The target is a BolA family transcriptional regulator from Acetobacteraceae, with the sequence: MNNNSTRADRIREILERELAPTHLEIHDDSARHAHHASAKALGQGGETHFNVAVTSARFDGLGRIARHRLVNTLLAPEFESGLHALSLVLEAEESV

The starting design is a minibinder of 72 residues: NLTEEEQAAILRKELIAVVDRVVERARKGEAKPLTEEDKILLRQYRRQAAAGGGLPPSVLREKIEMAREIGQ

The two are predicted to dock like this:
């Protein structure tokens, strides 16, 4: 077992466990905000910027802000360990 | 009129101002205390806006709206 999981792996694990999504996309967008070649030497440019899209029935009946509160709370440990920017698309299964 | 980057720059400044106002009002007792979840969210929004770049105007507007609602 690799104990040095990536932030993307940890985000996926948390969101799968807590939200049981029917759709989950996680994109590490850190390259736009750091040079990957340079970032390997510096260590500061990786795993800081993520785009995440989630579809989950756990969002049914929740307004937009409640969905964002929920996800940001679930990922709080990641913000404390270096997650800098998060772009979210959060969809309920029940569209009405 | 404004380019997408010009819009984003304005919205980043607005986001910082909104976050700072919300935090200050709570600290002064002029609004309800912030939960830890709210503090985490607002801190991240502020950091991202202060660092510049990376988020489109639509995402920045959404964060501004959420910060305002947290402060109500």
């Amino acid at each position: 077992m690799n104990n040095n999981s990536t932030r993307a792996d940890r985000i996926r694990e948390i969101l799968e466990r807590e939200l049981a999504p029917t759709h989950l996309e996680i994109h590490d967008d850190s390259a736009r905000h750091a040079h990957h070649a340079s970032a390997k030497a510096l260590g500061q440019g990786g795993e800081t910027h993520f785009n995440v899209a989630v579809t989950s029935a756990r969002f049914d009946g929740l307004g937009r802000i409640a969905r964002h509160r929920l996800v940001n709370t679930l990922l709080a440990p990641e913000f404390e360990s270096g997650l800098h920017a998060l772009s979210l698309v959060l969809e309920a299964e029940e569209s009405v | 009129n404004l380019t997408e980057e010009e819009q984003a720059a304005i919205l980043r400044k607005e986001l910082i101002a909104v976050v700072d106002r919300v935090v200050e009002r709570a600290r002064k007792g002029e609004a309800k205390p912030l939960t830890e979840e709210d503090k985490i969210l607002l801190r991240q929004y502020r950091r991202q806006a202060a660092a510049g770049g990376g988020l489109p105007p639509s995402v920045l507007r959404e964060k501004i709206e959420m910060a305002r609602e947290i402060g109500q």

The site on the target has a helical part, where Arg64, Ile65, His68, Arg69, Asn72, Thr73, Ala76, Phe79 and Glu80 offer a mix of charged, polar and hydrophobic side chains. Loop residues Leu83 and His84 lead into a strand running from Ala85 to Leu88, and His33, Ser38, Leu42 and His49 complete the surface. Every structure and binding outcome described here comes from computational prediction, not measurement.

Each variant is made from, and compared with, the best design so far, called the reference. The first reference is the starting design, which cannot be placed on the target with confidence.

## Variant 1: E62H

E62H, in the binder's third helix, is predicted to be deleterious. It trades a negative charge for a mostly neutral ring, but neither design has a reliable binding geometry, so no contact accounts for the loss.

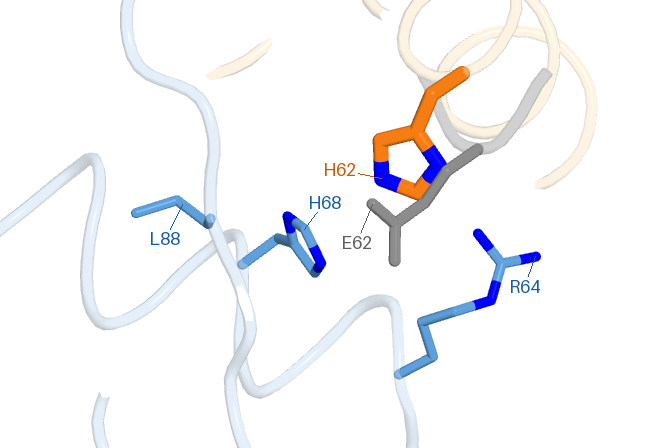
E62H is shown with the old side chain in gray, the new one in orange, and target residues Arg64, His68 and Leu88 in blue. Dashes in these pictures mark polar contacts in a single prediction; some don't hold up in repeat predictions, and the text doesn't count them.

## Variant 2: G53E and I70Q

With G53E and I70Q together, computed binding goes down. The first puts an acid in the binder's glycine-rich loop, and the second makes a hydrophobic position in helix 3 polar. Placement remains uncertain, and the two effects cannot be separated.

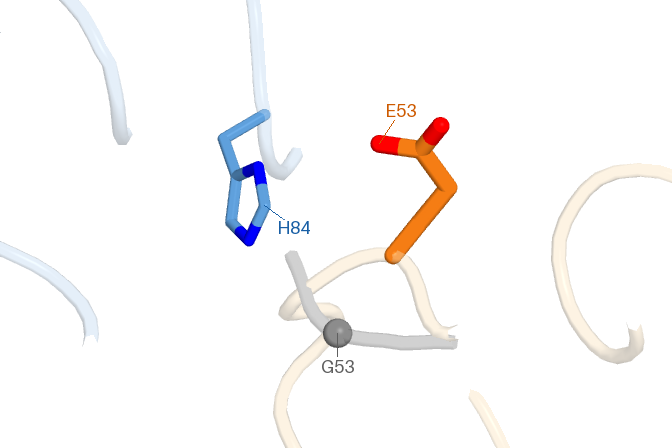
G53E appears with target His84, the old binder superimposed on the new model.

## Variant 3: E62L and E69L

The pair E62L and E69L is expected to reduce affinity. Two acids on binder helix 3 become hydrophobic, but without a dependable model of the complex, neither can be singled out as the cause.

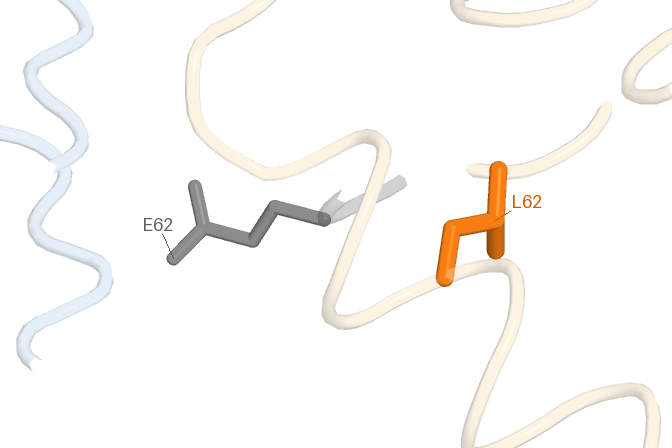
E62L is shown with the old binder overlaid on the new model and no target residue near enough to draw.

## Variant 4: L41T

L41T, in binder helix 2, weakens the modelled interaction. Threonine offers less hydrophobic surface than leucine and suits a helix less well. Either could matter, though there are no trustworthy contacts to judge by.

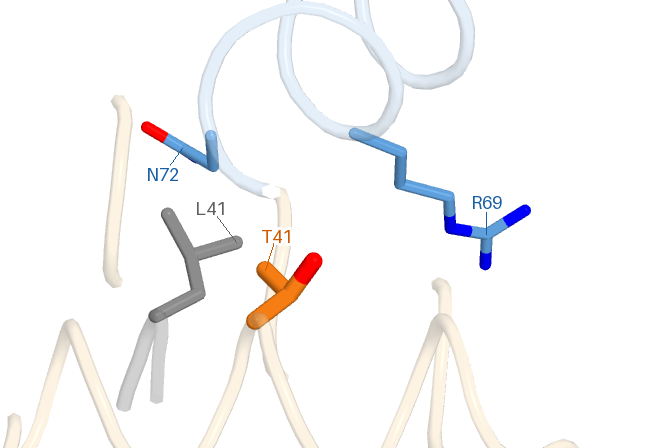
L41T is shown beside target Arg69 and Asn72.

## Variant 5: R47A

R47A, also in helix 2, is predicted to be neutral. This binder can be placed on the target, with its Ala47 just grazing target His84. The long, positive side chain seems dispensable in this background, but removing it brings no clear gain and the mutation is not kept.

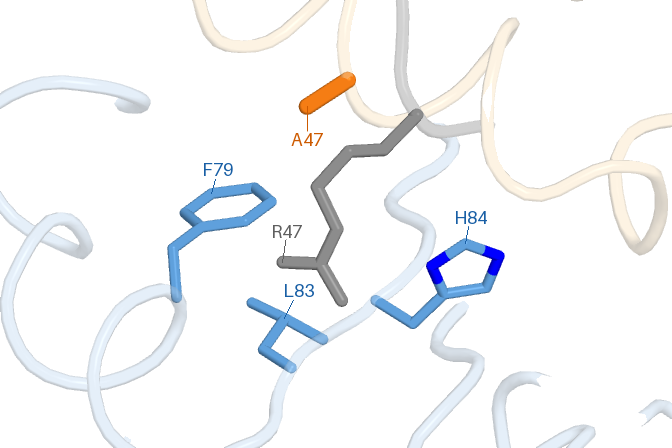
R47A is drawn with target Phe79, Leu83 and His84.

## Variant 6: R43K and E62I

Combining R43K in helix 2 with E62I in helix 3 is predicted to destabilize the complex. Contacts are unreliable both before and after. All three variants that remove the acid at binder position 62 have fared worse, which suggests that the charge is useful, although only E62H tests this alone. The starting design remains the reference.

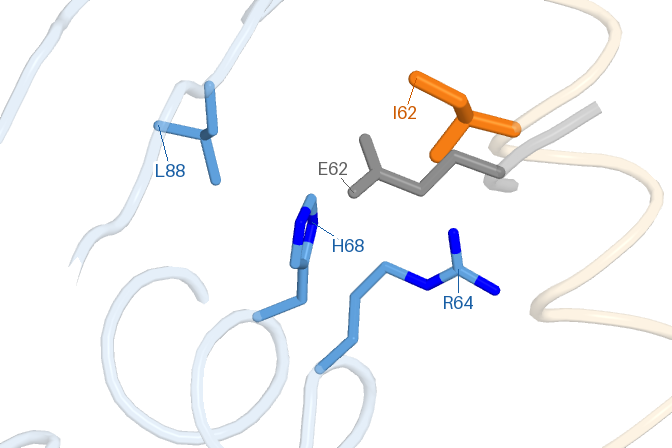
E62I is drawn with target Arg64, His68 and Leu88.

## Variant 7: E37A

E37A, in helix 2, is expected to enhance affinity. The binder now takes up a defined position, with its Ala37 resting against target Arg69. A glutamate might seem the natural partner for arginine, but this spot may be better served by a small, helix-favoring residue that fits against the arginine's side chain. E37A is carried forward in the new reference.

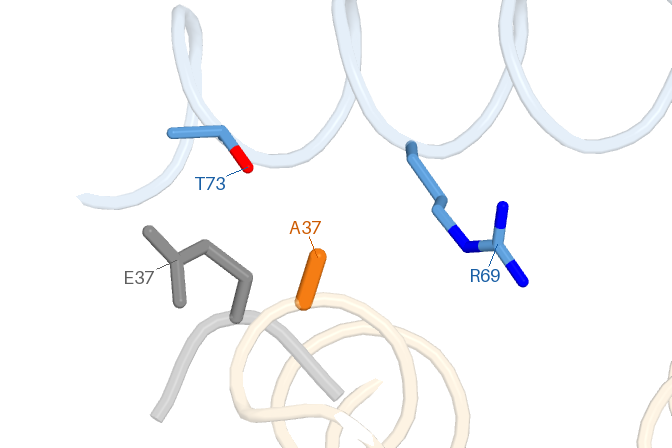
E37A is shown next to target Arg69 and Thr73.

## Variant 8: G54T

Computed binding goes down with the loop mutation G54T. In the reference, the backbone of binder Gly54 forms a hydrogen bond with target His33, whereas with threonine the binder's placement becomes uncertain. The loop probably needs glycine's small size or conformational freedom to approach the target here.

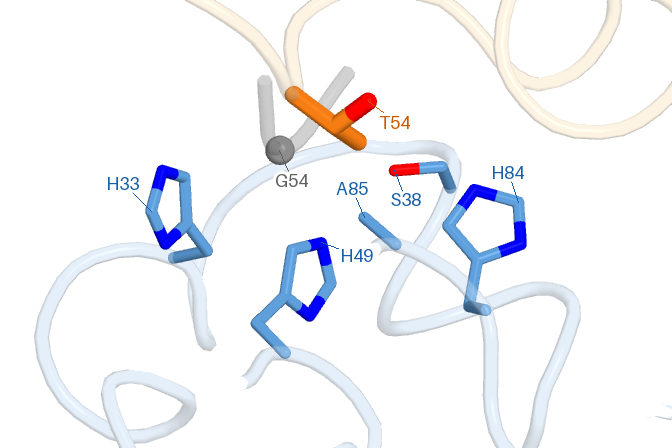
G54T is shown among target His33, Ser38, His49, His84 and Ala85.

## Variant 9: Q44F

Q44F, in helix 2, leaves the modelled interaction about as strong as before. Binder Gln44 lies against target Asn72 and Phe79, while the phenylalanine keeps Phe79 and exchanges Asn72 for Leu83 and Leu86. Elsewhere, binder Ala51 loses its contact with target His84. The new hydrophobic packing may simply offset those losses, and the reference is unchanged.

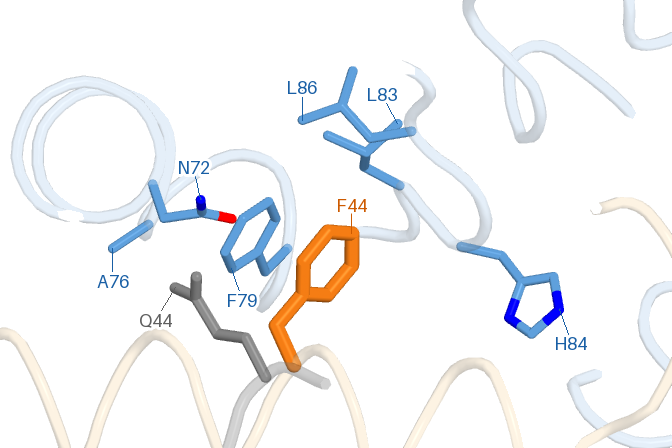
Q44F is drawn with target Asn72, Ala76, Phe79, Leu83, His84 and Leu86.

## Variant 10: Q44N

Q44N, at the same position, makes the modelled interaction much stronger. Where glutamine only packs against target Asn72, asparagine forms hydrogen bonds to both its side chain and its backbone, and still touches target Phe79. More of helix 2 engages as well: binder Ile40, Arg47 and Gln48 gain contacts with target Thr73, Phe79 and His84, respectively.

Asparagine carries the same amide as glutamine on a chain one methylene shorter. That length plausibly aligns the amide with Asn72 and lets the helix seat more closely, a combination that neither glutamine nor phenylalanine provides. Q44N joins E37A in the reference.

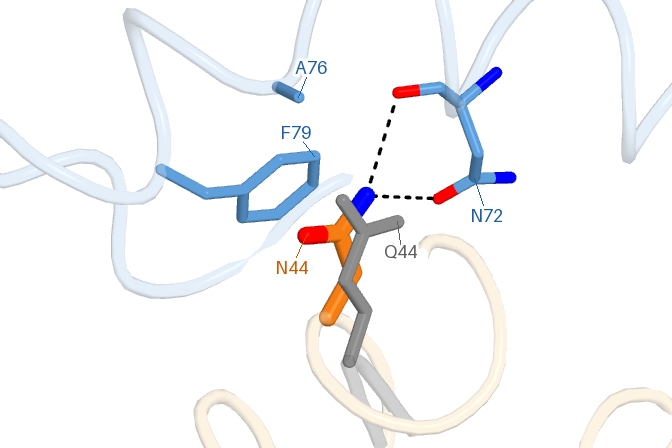
Q44N is drawn with target Asn72, Ala76 and Phe79.

## Variant 11: P56D

The loop mutation P56D is predicted to be neutral. Binder Pro56 only brushes target Ser87, and aspartate finds no lasting partner, so this position appears to contribute little to the interface. The proline stays.

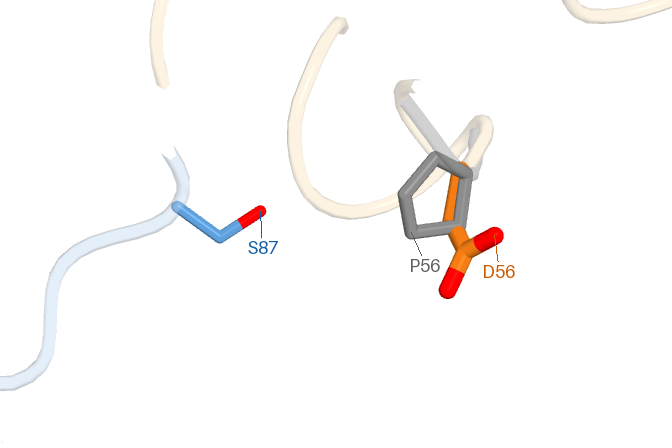
P56D is shown with target Ser87.

## Variant 12: E62D

Computed binding is essentially unchanged by E62D. Binder Glu62 makes only marginal contact with target Arg64 and His68 in the reference. Aspartate forms a salt bridge with Arg64, but binder Glu65 loses its own bridge to that arginine, so one ion pair seems to replace another. Together with the earlier substitutions here, this suggests that negative charge matters more than side-chain length. The reference keeps Glu62.

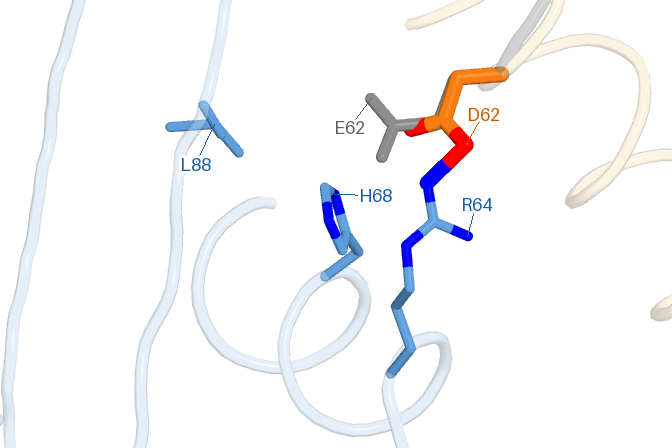
E62D appears beside target Arg64, His68 and Leu88.

## Variant 13: I70R

I70R, near the end of helix 3, is predicted to be strongly deleterious. Binder Ile70 packs against target Ile65, and arginine gives up that hydrophobic contact while bringing a positive charge close to target Arg69. Lost packing and repulsion probably both contribute. The earlier variant containing I70Q fits a need for a nonpolar residue here, though it also carries G53E.

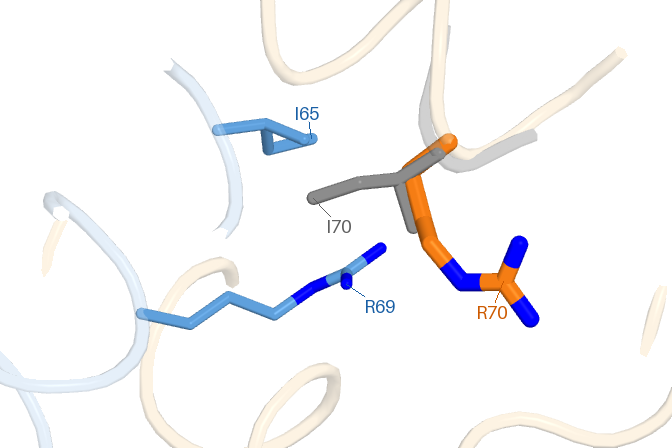
I70R is shown with target Ile65 and Arg69.

## Variant 14: L55T

L55T is expected to reduce affinity sharply. Binder Leu55 reaches from the loop to target Ala85, and with threonine in its place the complex no longer has a well-defined arrangement. The leucine may anchor the flexible loop to the target's strand, a role for which threonine is likely too short and polar.

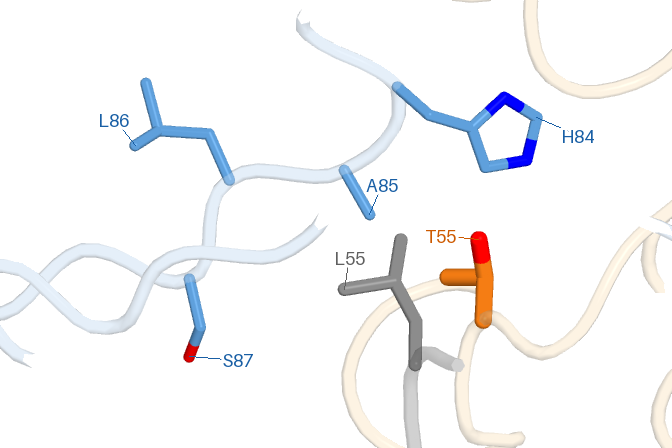
L55T is drawn alongside target His84, Ala85, Leu86 and Ser87.

## Variant 15: R47I and M66L

R47I in helix 2 and M66L in helix 3 are together predicted to stabilize the complex. Their partners do not change: binder residue 47 still lies against target Phe79, and residue 66 against target Arg64, Ile65 and His68. The contacts alone therefore do not explain the gain. Both mutations replace a flexible side chain with a branched hydrophobic one, which may fit the same surface at a lower cost in lost motion. Neither is tested alone, so the credit belongs to the pair, and both enter the reference.

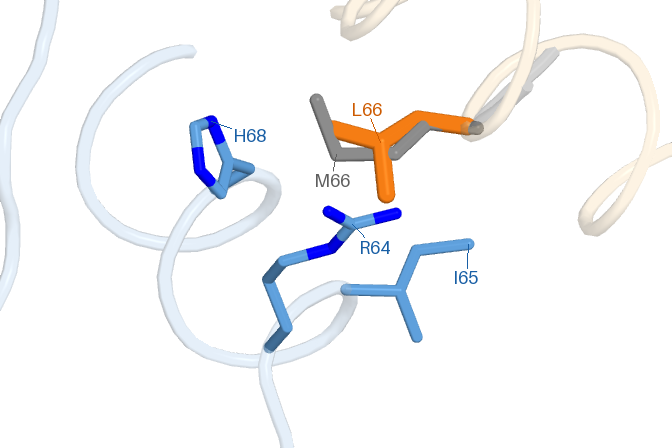
M66L is shown with target Arg64, Ile65 and His68.

## Variant 16: P33A and L66I

P33A with L66I has no clear effect on predicted affinity. Binder position 33, in a loop, makes no persistent target contact as either residue. Ile66 keeps target Ile65 and His68 but loses Arg64, which gains a salt bridge with binder Glu69. These shifts may balance out, and neither mutation is adopted.

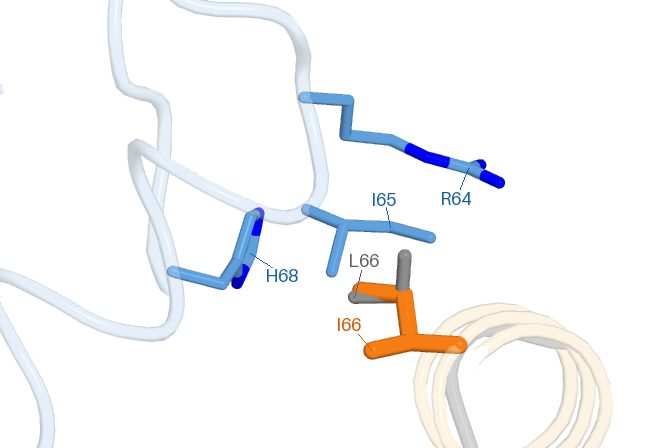
L66I is drawn with target Arg64, Ile65 and His68.

## Variant 17: K63I

With K63I in helix 3, computed binding goes down steeply. Binder Lys63 forms a hydrogen bond to the backbone of target Leu86, whereas isoleucine has no stable contact. The packing of binder Val59 against target Ser87 also disappears, as does the salt bridge from binder Glu65 to target Arg64. Lysine's long reach and terminal amine likely tie this helix to the target's strand and help hold its neighbors in position. Lys63 is retained.

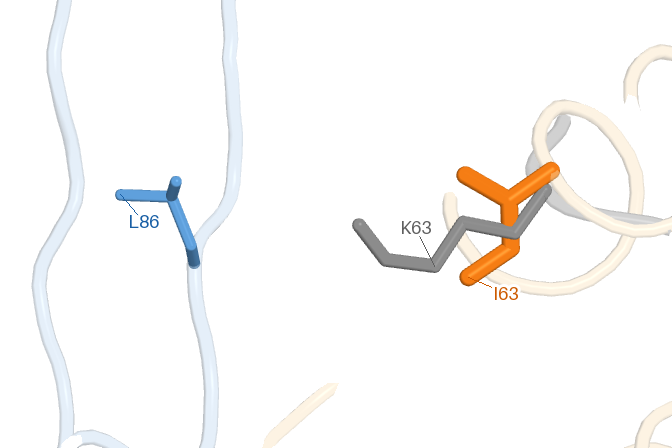
K63I is shown with target Leu86.

## The resulting design and what the target favors

The best design overall is variant 15, which carries E37A, Q44N, R47I and M66L. Its predicted binding is far stronger than that of the starting design, and its interface is modelled with confidence. Its sequence is: NLTEEEQAAILRKELIAVVDRVVERARKGEAKPLTEADKILLRNYRIQAAAGGGLPPSVLREKIELAREIGQ

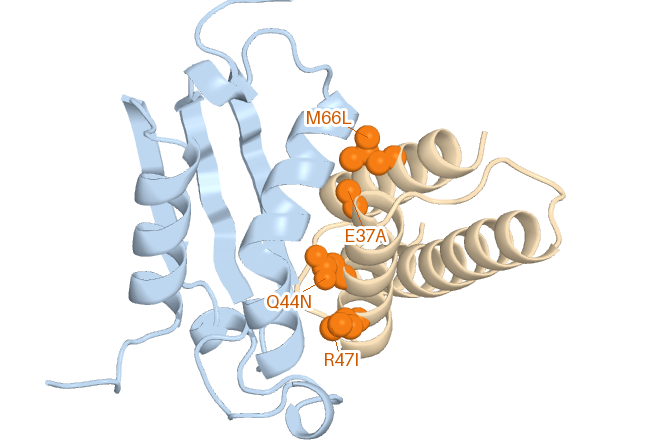
The whole final complex is shown with the target in pale blue, the binder in pale orange, and the side chains that differ from the start as orange spheres.

Along binder helix 2, the predictions favor a close fit over added bulk. The clearest preference is for asparagine at 44, hydrogen bonded to target Asn72, followed by alanine at 37 against target Arg69. Binder Ile40, Leu41 and Ile47 supply hydrophobic packing, with the benefit of Ile47 seen only alongside Leu66. In the final model, binder Asp38 and Arg43 form salt bridges with target Arg69 and Glu80, and binder Gln48 forms a hydrogen bond to the backbone of target Leu86, although no variant isolates these roles.

In the binder's loop, the models favor glycine at 54 and leucine at 55, the latter against target Ala85. The backbones of binder Gly52 and Gly53 form hydrogen bonds with target Ser38 and His49, which argues for keeping the glycine stretch intact. Positions 33 and 56 appear more tolerant.

On helix 3, the predictions favor lysine at 63 to reach the backbone of target Leu86, hydrophobic residues at 66 and 70 around target Ile65, and an acid at 62 which, with binder Glu65, faces target Arg64. The changes most worth avoiding, judged by their computed cost, are shortening Leu55 to a polar residue, removing the hydrogen bond donor at 63, and putting a positive charge at 70 beside target Arg69.